# Designing an antibody Fv against an Amycolatopsis GntR regulator

The target is a GntR family transcriptional regulator from Amycolatopsis, or possibly one domain of it.

Target sequence: MTRNPAEMVPFEQLADDLRTRIRAGQLAPGDKLPSARELAATQGVAPNTASRALRLLVDEGWATSRGPVGTFVSDSIPEGDEPLTLAAVAQQVADLSRTVADLQRKIEGT

Starting Fv: VH: QVQLVQSGAELKKPGASVKLSCKASGYTFTYRAISWVKQATGQGLEWIGEINPAKGETYYNEKFKGRATLTADKSTSTAYMELRSLRSEDSAVYFCARLNGFTGFAIWGTGTTVTVSS VL: DIQMTQSPSSLSASVGDRVTITCKASDHIYLNLAWYQQKPGQAPRLLISGDSNLETGVPSRFSGSGTGKDYTLTISSLQPEDFATYYCQQNKERPYTFGGGTKVEIK

Backbone model:
């Protein structure tokens, strides 16, 4: 879902900029993203803002955290900004339902 | 070693078209965008546009929109720029270059000289 | 579009001199700046990214600094191989734009 940048808070704006660079091919799968400190310095934002933006990318699947080594662009780029179709939404619901069922079985088996 | 190897010099008449190639090697072609940059003789550098080979998404400098067409062939790891309706002011060296994150254009092609004369 | 105004357009210097080249952006680019060296008949060579990060293989006599709209490339002790044209470039937003260039010539 693409939002007007003027409607975004600072960490959302920074995350949107990073997603745009990844989608454009300026940041490739496996690339190391700047640290929160480096990103804050280069983008003129607070360190907490940079940390929240990086966390959002990880949560959305754009990046993977490797602990103290850093944060890296994911090998599989999310397709979340594409128009949704009814079939695509139905597939996502089916996939999520299977994941929930699998997790429930694992919890009951412990 | 990452390389961008460009096609040879072109001599064209006004009104013709030219299609320049940029063959990439040493990296996964679909992972990184390729840009095209113009340098007229004795002039500075001007960004024309870029293509992401993964899905063929393109972005153009408005100055070149409608005359420049960027394409990519994943099977040959080759990017192309076609420039139509050539004019004398299109005489220049044309570079392909690869942008890498926040670092700018670290990898440049060898350049292709296009000469447009009557 | 963000315009990049580079100065001087040319300068003459001797080996060993300290050389300073400036670049001003028409809007804030927040360190989204690169510096390139170009010799005749060659493609540009990236020297510095993010205003101050030296690329691999670039001598430490090259340094960058700046903030917001105003950026500087410094060569602390000019060497014979440094006589070339230098360009700044912003990569904050499309279209990416270059400064007009600074030709560094032997005095």
């Amino acid at each position: 879902m693409t939002r007007n940048p003027a409607e975004m808070v600072p960490f959302e704006q920074l995350a949107d900029d990073l997603r745009t660079r990844i989608r454009a091919g300026q940041l490739a799968p496996g690339d190391k993203l700047p640290s929160a400190r480096e990103l804050a310095a280069t983008q003129g934002v607070a360190p907490n803002t940079a940390s929240r933006a990086l966390r959002l990318l990880v949560d959305e699947g754009w990046a993977t955290s490797r602990g103290p080594v850093g944060t890296f662009v994911s090998d599989s780029i999310p397709e979340g900004d594409e128009p949704l179709t009814l079939a695509a939404v139905a597939q996502q619901v089916a996939d999520l339902s299977r994941t929930v069922a699998d997790l429930q079985r694992k919890i009951e088996g412990t | 070693q990452v390389q961008l190897v460009q096609s040879g010099a072109e001599l064209k008449k006004p009104g013709a078209s030219v299609k320049l190639s940029c063959k990439a090697s040493g990296y996964t072609f679909t992972y990184r965008a390729i840009s095209w940059v113009k340098q007229a003789t004795g002039q500075g550098l001007e960004w024309i546009g870029e293509i992401n080979p993964a899905k063929g998404e393109t972005y153009y400098n408005e100055k070149f929109k409608g005359r420049a067409t960027l394409t990519a062939d994943k099977s040959t790891s080759t990017a192309y720029m076609e420039l139509r309706s050539l004019r004398s002011e299109d005489s220049a060296v044309y570079f392909c270059a690869r942008l890498n994150g926040f670092t700018g254009f670290a990898i440049w092609g060898t350049g292709t000289t296009v000469t447009v004369s009557s | 579009d963000i315009q990049m105004t580079q100065s001087p357009s040319s300068l003459s210097a001797s080996v060993g001199d300290r050389v300073t080249i400036t670049c001003k952006a028409s809007d804030h680019i927040y360190l989204n700046l690169a510096w390139y060296q170009q010799k005749p008949g060659q493609a540009p060579r990236l020297l510095i990214s993010g205003d101050s990060n030296l690329e691999t293989g670039v001598p430490s006599r090259f340094s960058g600094s700046g903030t917001g709209k105003d950026y500087t490339l410094t060569i602390s002790s000019l060497q014979p191989e440094d006589f070339a044209t230098y360009y700044c470039q912003q990569n904050k937003e499309r279209p990416y734009t270059f400064g007009g260039g600074t030709k560094v010539e032997i005095k």

The site comprises a helix bearing D17, L18, R21, R23 and A24, the loop from G25 to P34, and a second helix bearing L39, T42 and Q43. Numbering is sequential along each chain rather than following an antibody scheme. All structures and binding outcomes here are computer predictions, not measurements.

Each variant is built on, and compared with, the current lead, which at first is the starting Fv.

## The CDR3 and CDR1 loops

Q: Heavy-chain G101 makes a backbone hydrogen bond with target Q26, and light-chain N91 grazes target R21. What do G101A and N91W do together?

A: Predicted affinity is far higher, and this becomes the current lead. A101 keeps the bond and packs against target R21, Q26 and L27, while heavy-chain F102 shifts from R21 to L27. The added methyl may fill a small gap, though W91, still only grazing R21, could also contribute.

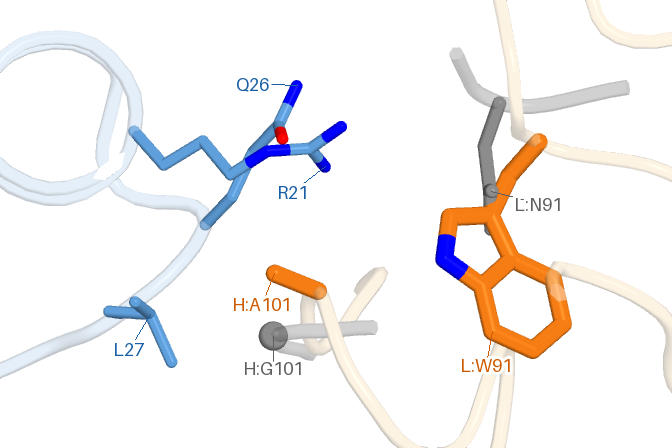
Heavy-chain G101A and light-chain N91W near target R21, Q26 and L27, with old side chains gray, new ones orange and target residues blue. The close-ups each come from a single predicted structure, whose polar contacts are dashed; some don't hold up in repeat predictions, and the text doesn't count them.

Q: Heavy-chain A33 lies against target G25, their backbones hydrogen-bonded, and light-chain Y30 rests on target G44. How does A33K with Y30N fare?

A: The calculation strongly disfavors it and finds no reliable binding arrangement. Lysine may be too long for so close a backbone approach, but this pair cannot separate the two substitutions.

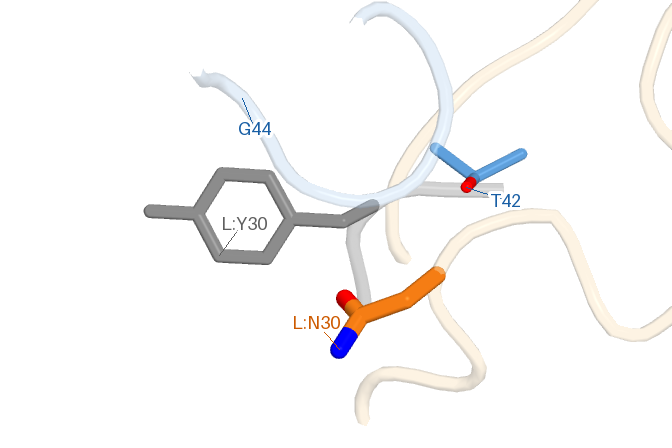
Light-chain Y30N beside target T42 and G44.

Q: What about light-chain Y30N alone, replacing the ring that rests on target G44?

A: Predicted binding is essentially unchanged. N30 only brushes target T42 and Q43, so the ring seems dispensable, which points to heavy-chain A33K as the previous variant's problem.

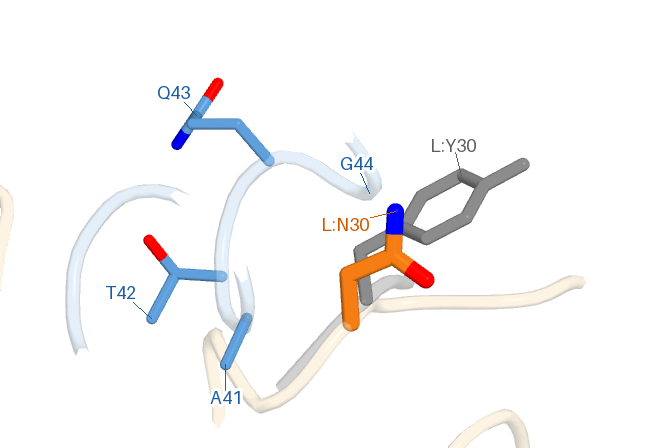
Light-chain Y30N beside target A41, T42, Q43 and G44.

## Heavy-chain contacts along the target loop

Q: Heavy-chain N52 bonds to target R23's backbone and touches A24, while heavy-chain L99 sits against target Q26. What follows from N52S with L99Y?

A: The variant underperforms in silico. S52 bonds to A24's backbone instead, and Y99 still meets Q26. Such similar contacts do not explain the decline.

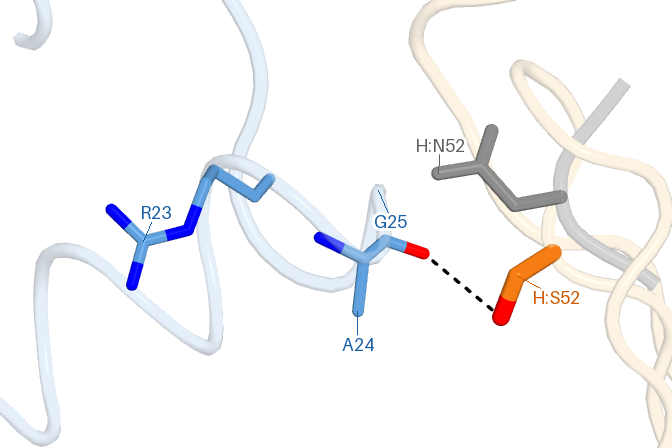
Heavy-chain N52S near target R23, A24 and G25.

Q: Heavy-chain Y31 contacts target P29, heavy-chain A101 contacts target R21, Q26 and L27, and light-chain R94 skims target A24 and Q26. What happens with Y31Q, A101S and R94S?

A: The combination is predicted to impair binding. Q31 still meets P29, S94 loses steady contact, and both S101 and heavy-chain E50 gain hydrogen bonds to Q26. These may not repay the cost of burying polar groups, though no substitution is isolated.

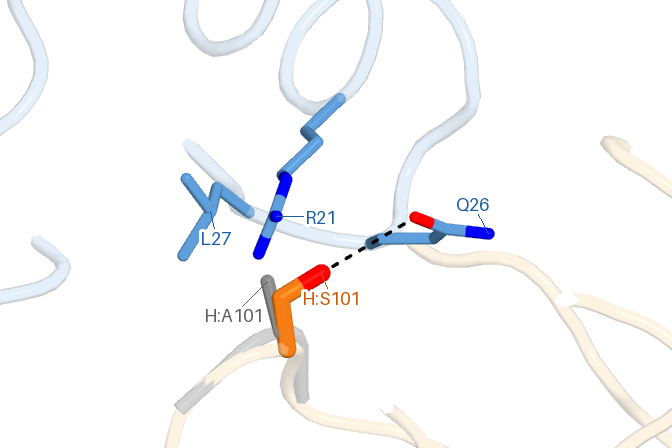
Heavy-chain A101S among target R21, Q26 and L27.

Q: With heavy-chain A33 against target G25 and light-chain Y30 against target G44, how do A33Y and Y30T compare?

A: Predicted affinity is much lower, with no dependable model of the complex. Since position 30 tolerated asparagine, the likelier cause is tyrosine crowding G25, much as lysine may have.

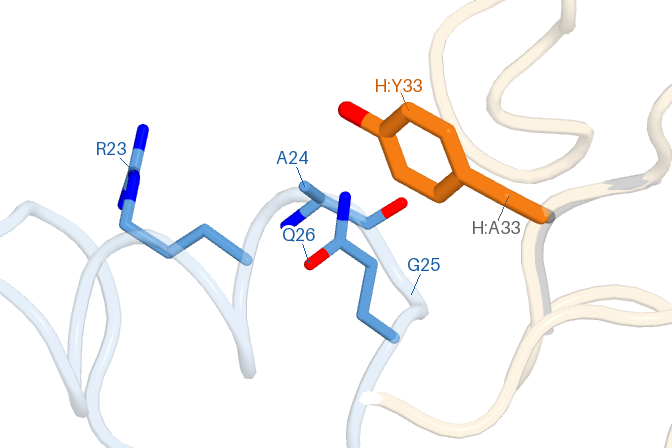
Heavy-chain A33Y laid onto the earlier design's pose, near target R23, A24, G25 and Q26.

Q: Heavy-chain L99 leans on target Q26. What does L99R do by itself?

A: It is predicted to impair binding severely, leaving the Fv's placement uncertain. This enclosed spot probably cannot accommodate a long, charged side chain.

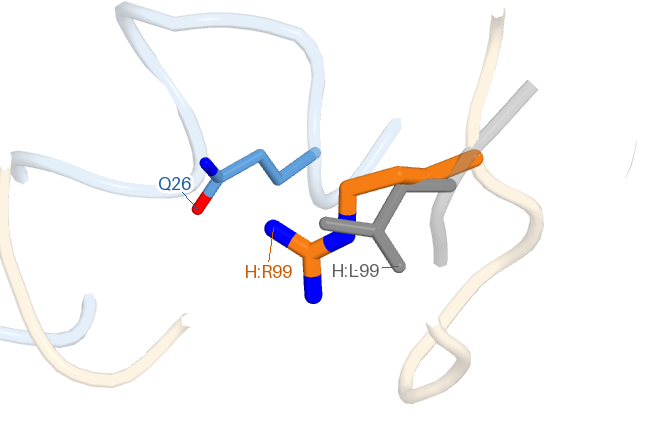
Heavy-chain L99R next to target Q26.

## The target's helices and the loop between them

Q: Light-chain N32 lightly touches target R21, T42 and Q43. What is the effect of N32Y?

A: The calculation favors it, making it the current lead. Y32 hydrogen-bonds to target D17 and lies against R21, while the backbones of light-chain W91 and K92 gain bonds to R21. Tyrosine's reach and flat ring probably help hold that arginine in place.

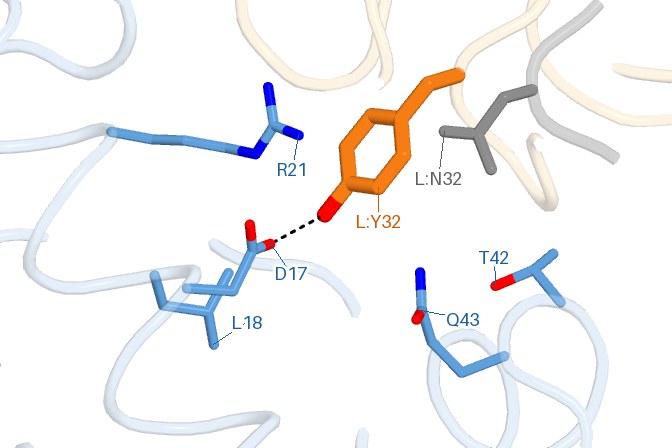
Light-chain N32Y among target D17, L18, R21, T42 and Q43.

Q: Heavy-chain L99 meets target Q26, heavy-chain F102 nestles among target L18, L27, P34 and L39, and light-chain D51 has no lasting contact. What comes of L99T, F102L and D51S?

A: Predicted affinity is lower. T99 still meets Q26, heavy-chain E50 bonds to it, and S51 stays clear of the target. L102 loses L18 and L39, so an underfilled hydrophobic pocket is a plausible, unproven cause.

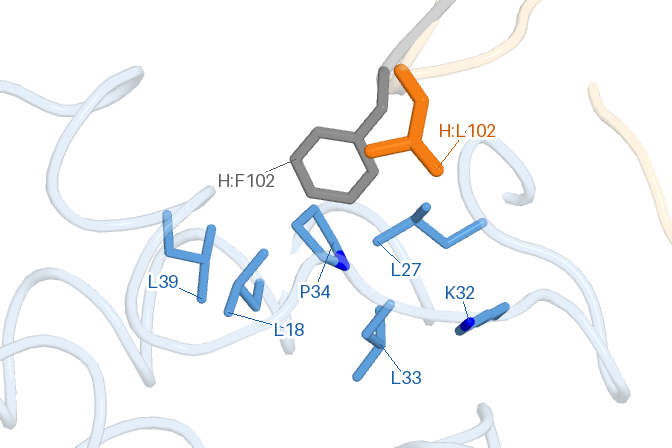
Heavy-chain F102L among target L18, L27, K32, L33, P34 and L39.

Q: Heavy-chain Y31 touches target P29, heavy-chain N52 bonds to the backbone of target R23 and A24, and light-chain K92's backbone bonds to target R21. How do Y31V, N52I and K92Q fare?

A: This variant is disfavored by the calculation. V31 adds contact with target A28 and Q92 adds a bond to R21, but I52 touches A24 without hydrogen bonding, and light-chain Y30 leaves target Q43. These mixed changes single out no cause.

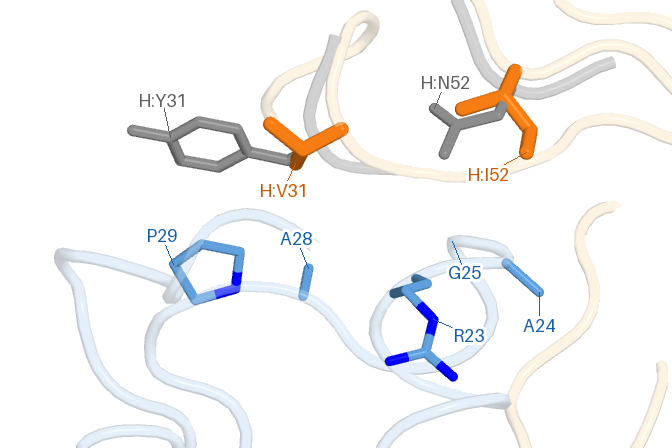
Heavy-chain Y31V and N52I near target R23, A24, G25, A28 and P29.

Q: Light-chain R94 skims target A24 and Q26. What does R94Y change?

A: It performs about equally in silico and is not kept. Y94 skims the same residues, suggesting a peripheral position.

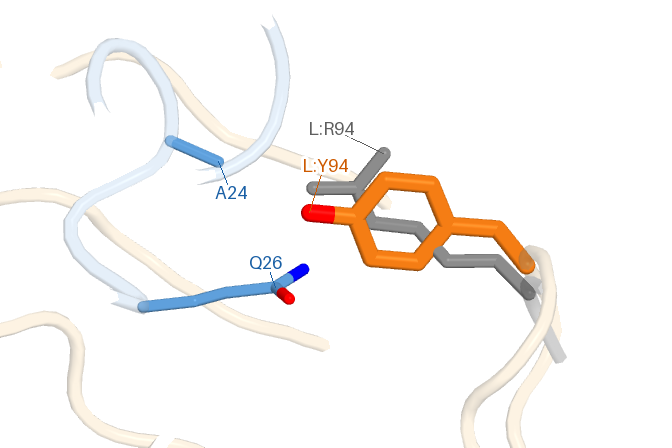
Light-chain R94Y near target A24 and Q26.

Q: Heavy-chain N52 bonds to the backbone of target R23 and A24, heavy-chain N100 bonds to target D31, and light-chain L31 rests on target T42 and Q43. What about N52L, N100D and L31N?

A: The variant outperforms in silico and becomes the current lead. L52 simply packs against A24, so asparagine's bonds there appear dispensable. N31 bonds to T42's backbone. D100 puts a negative charge near target D31, and heavy-chain R32 trades its D31 salt bridge for bonds to the backbone of target G25 and Q26. Heavy-chain F102 loses target L39. The new backbone bonds may outweigh the losses, but no single substitution can be credited.

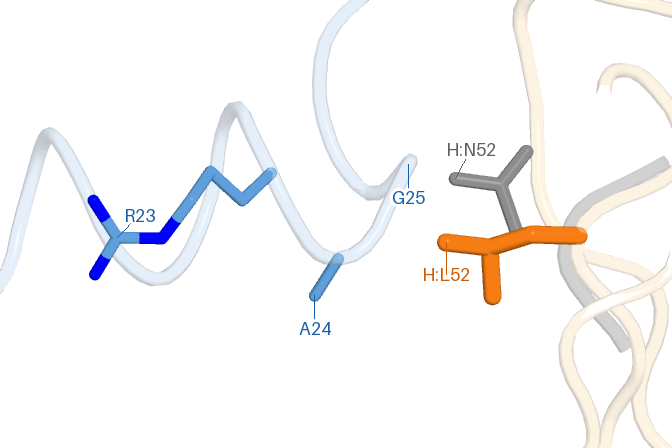
Heavy-chain N52L near target R23, A24 and G25.

Q: Light-chain Y30 now bonds through its backbone to target Q43, and light-chain R94 grazes target A24. What do Y30N and R94Y do together?

A: Predicted affinity holds level, and the current lead stays. Both contacts persist, consistent with neither depending on the original side chain.

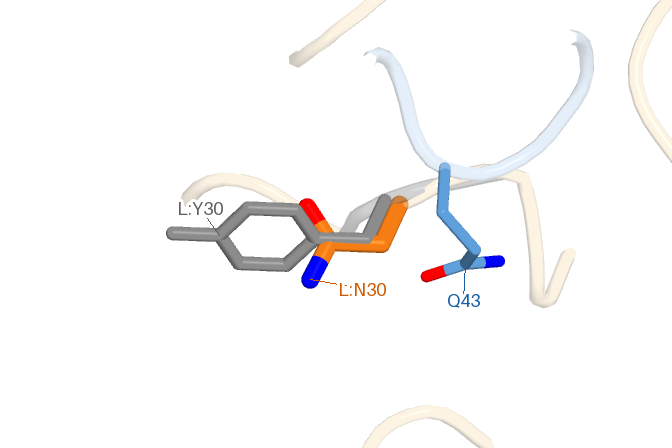
Light-chain Y30N beside target Q43.

## Heavy-chain CDR3 and its neighbors

Q: Heavy-chain D100 sits near target D31, and heavy-chain F102 contacts target L18, L27 and P34. How does D100P with F102L fare?

A: It underperforms badly in silico, yielding no trustworthy complex. Proline removes the charge repulsion but may distort the loop, while leucine may underfill the pocket.

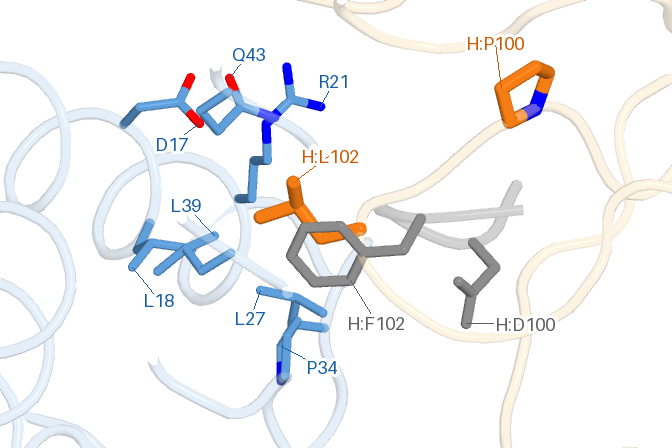
Heavy-chain D100P and F102L with target D17, L18, R21, L27, P34, L39 and Q43.

Q: Heavy-chain A101 fits against target R21, Q26 and L27, and light-chain W91's backbone bonds to R21. What follows from A101L with W91N?

A: Predicted affinity falls steeply, and the binding mode becomes unclear. The starting Fv docked with N91, so leucine overfilling position 101 is the likelier explanation, though losing tryptophan may matter too.

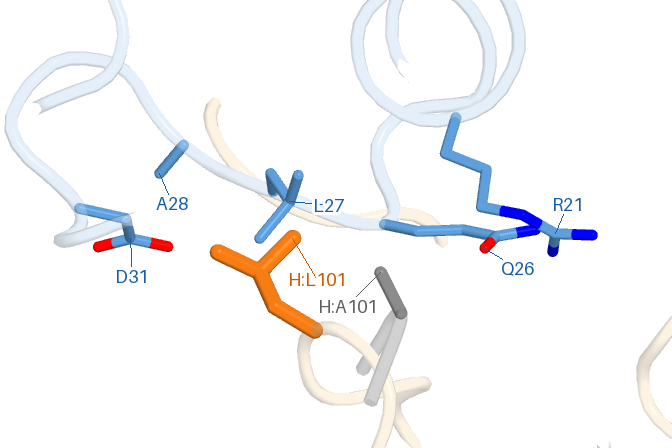
Heavy-chain A101L laid onto the earlier design's pose, near target R21, Q26, L27, A28 and D31.

Q: Heavy-chain F102 contacts target L18, L27 and P34, and light-chain Y30's backbone bonds to target Q43. What happens with F102N and Y30G?

A: The pair is heavily disfavored by the calculation, which cannot place the Fv with confidence. A small polar amide probably suits the hydrophobic pocket poorly, and glycine may also loosen the light-chain loop.

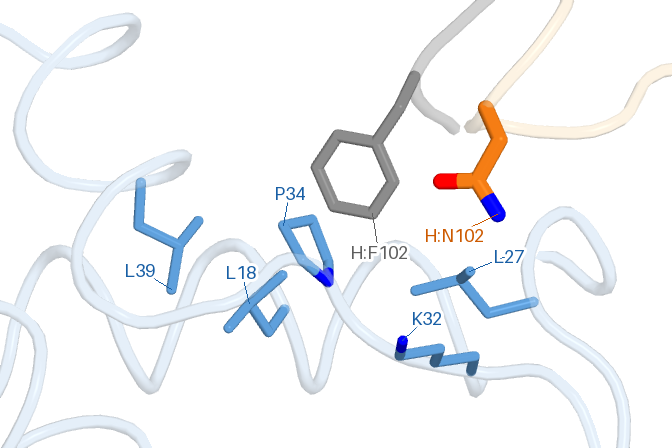
Heavy-chain F102N among target L18, L27, K32, P34 and L39.

Q: Heavy-chain L52 rests on target A24, with heavy-chain F102 against target L18, L27 and P34. What do L52Y and F102N give?

A: They are predicted to impair binding greatly, again without a credible docked structure. F102N is the shared suspect, although tyrosine's effect at 52 is not tested separately.

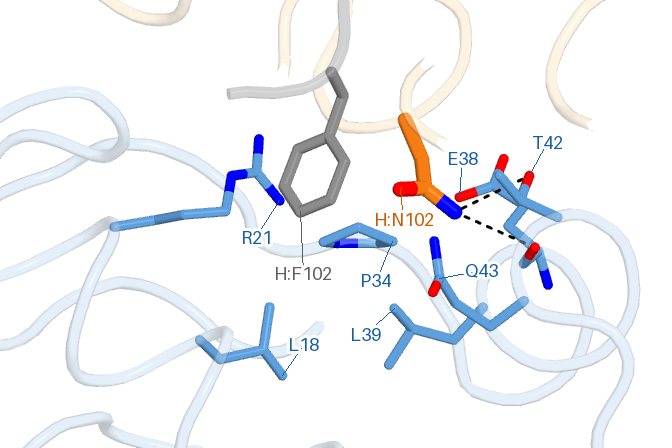
Heavy-chain F102N with target L18, R21, P34, E38, L39, T42 and Q43.

## The complete interface

The best design carries heavy-chain N52L, N100D and G101A with light-chain L31N, N32Y and N91W. Its interface is confidently modelled, and its predicted affinity is far higher than the starting Fv's.

Final Fv: VH: QVQLVQSGAELKKPGASVKLSCKASGYTFTYRAISWVKQATGQGLEWIGEILPAKGETYYNEKFKGRATLTADKSTSTAYMELRSLRSEDSAVYFCARLDAFTGFAIWGTGTTVTVSS VL: DIQMTQSPSSLSASVGDRVTITCKASDHIYNYLAWYQQKPGQAPRLLISGDSNLETGVPSRFSGSGTGKDYTLTISSLQPEDFATYYCQQWKERPYTFGGGTKVEIK

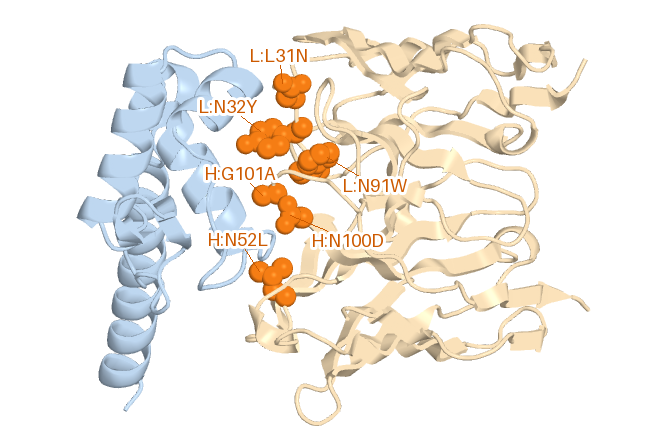
The final complex, with the target pale blue, the binder pale orange and side chains that differ from the start as orange spheres.

The predictions favor a close fit to the target's G25–L27 loop. Small residues suit heavy-chain 33 and 101, both alanines that bond backbone to backbone, and an uncharged leucine suits heavy-chain 99 against target Q26. Heavy-chain R32 and light-chain Y96 add hydrogen bonds to this loop. The target's L18, L27 and P34 pocket appears to want a large hydrophobic ring at heavy-chain 102, since every variant replacing phenylalanine underperforms in silico, albeit always alongside other substitutions.

On the helices, the calculation favors tyrosine at light-chain 32 against target D17 and R21, supported by the backbone of light-chain 91 and 92. Light-chain N31 bonds to target T42, while light-chain 30 and 94 tolerate some variation.

The predictions argue against bulk at heavy-chain 33 or 101, arginine at 99, a smaller or polar residue at 102, and possibly proline at 100.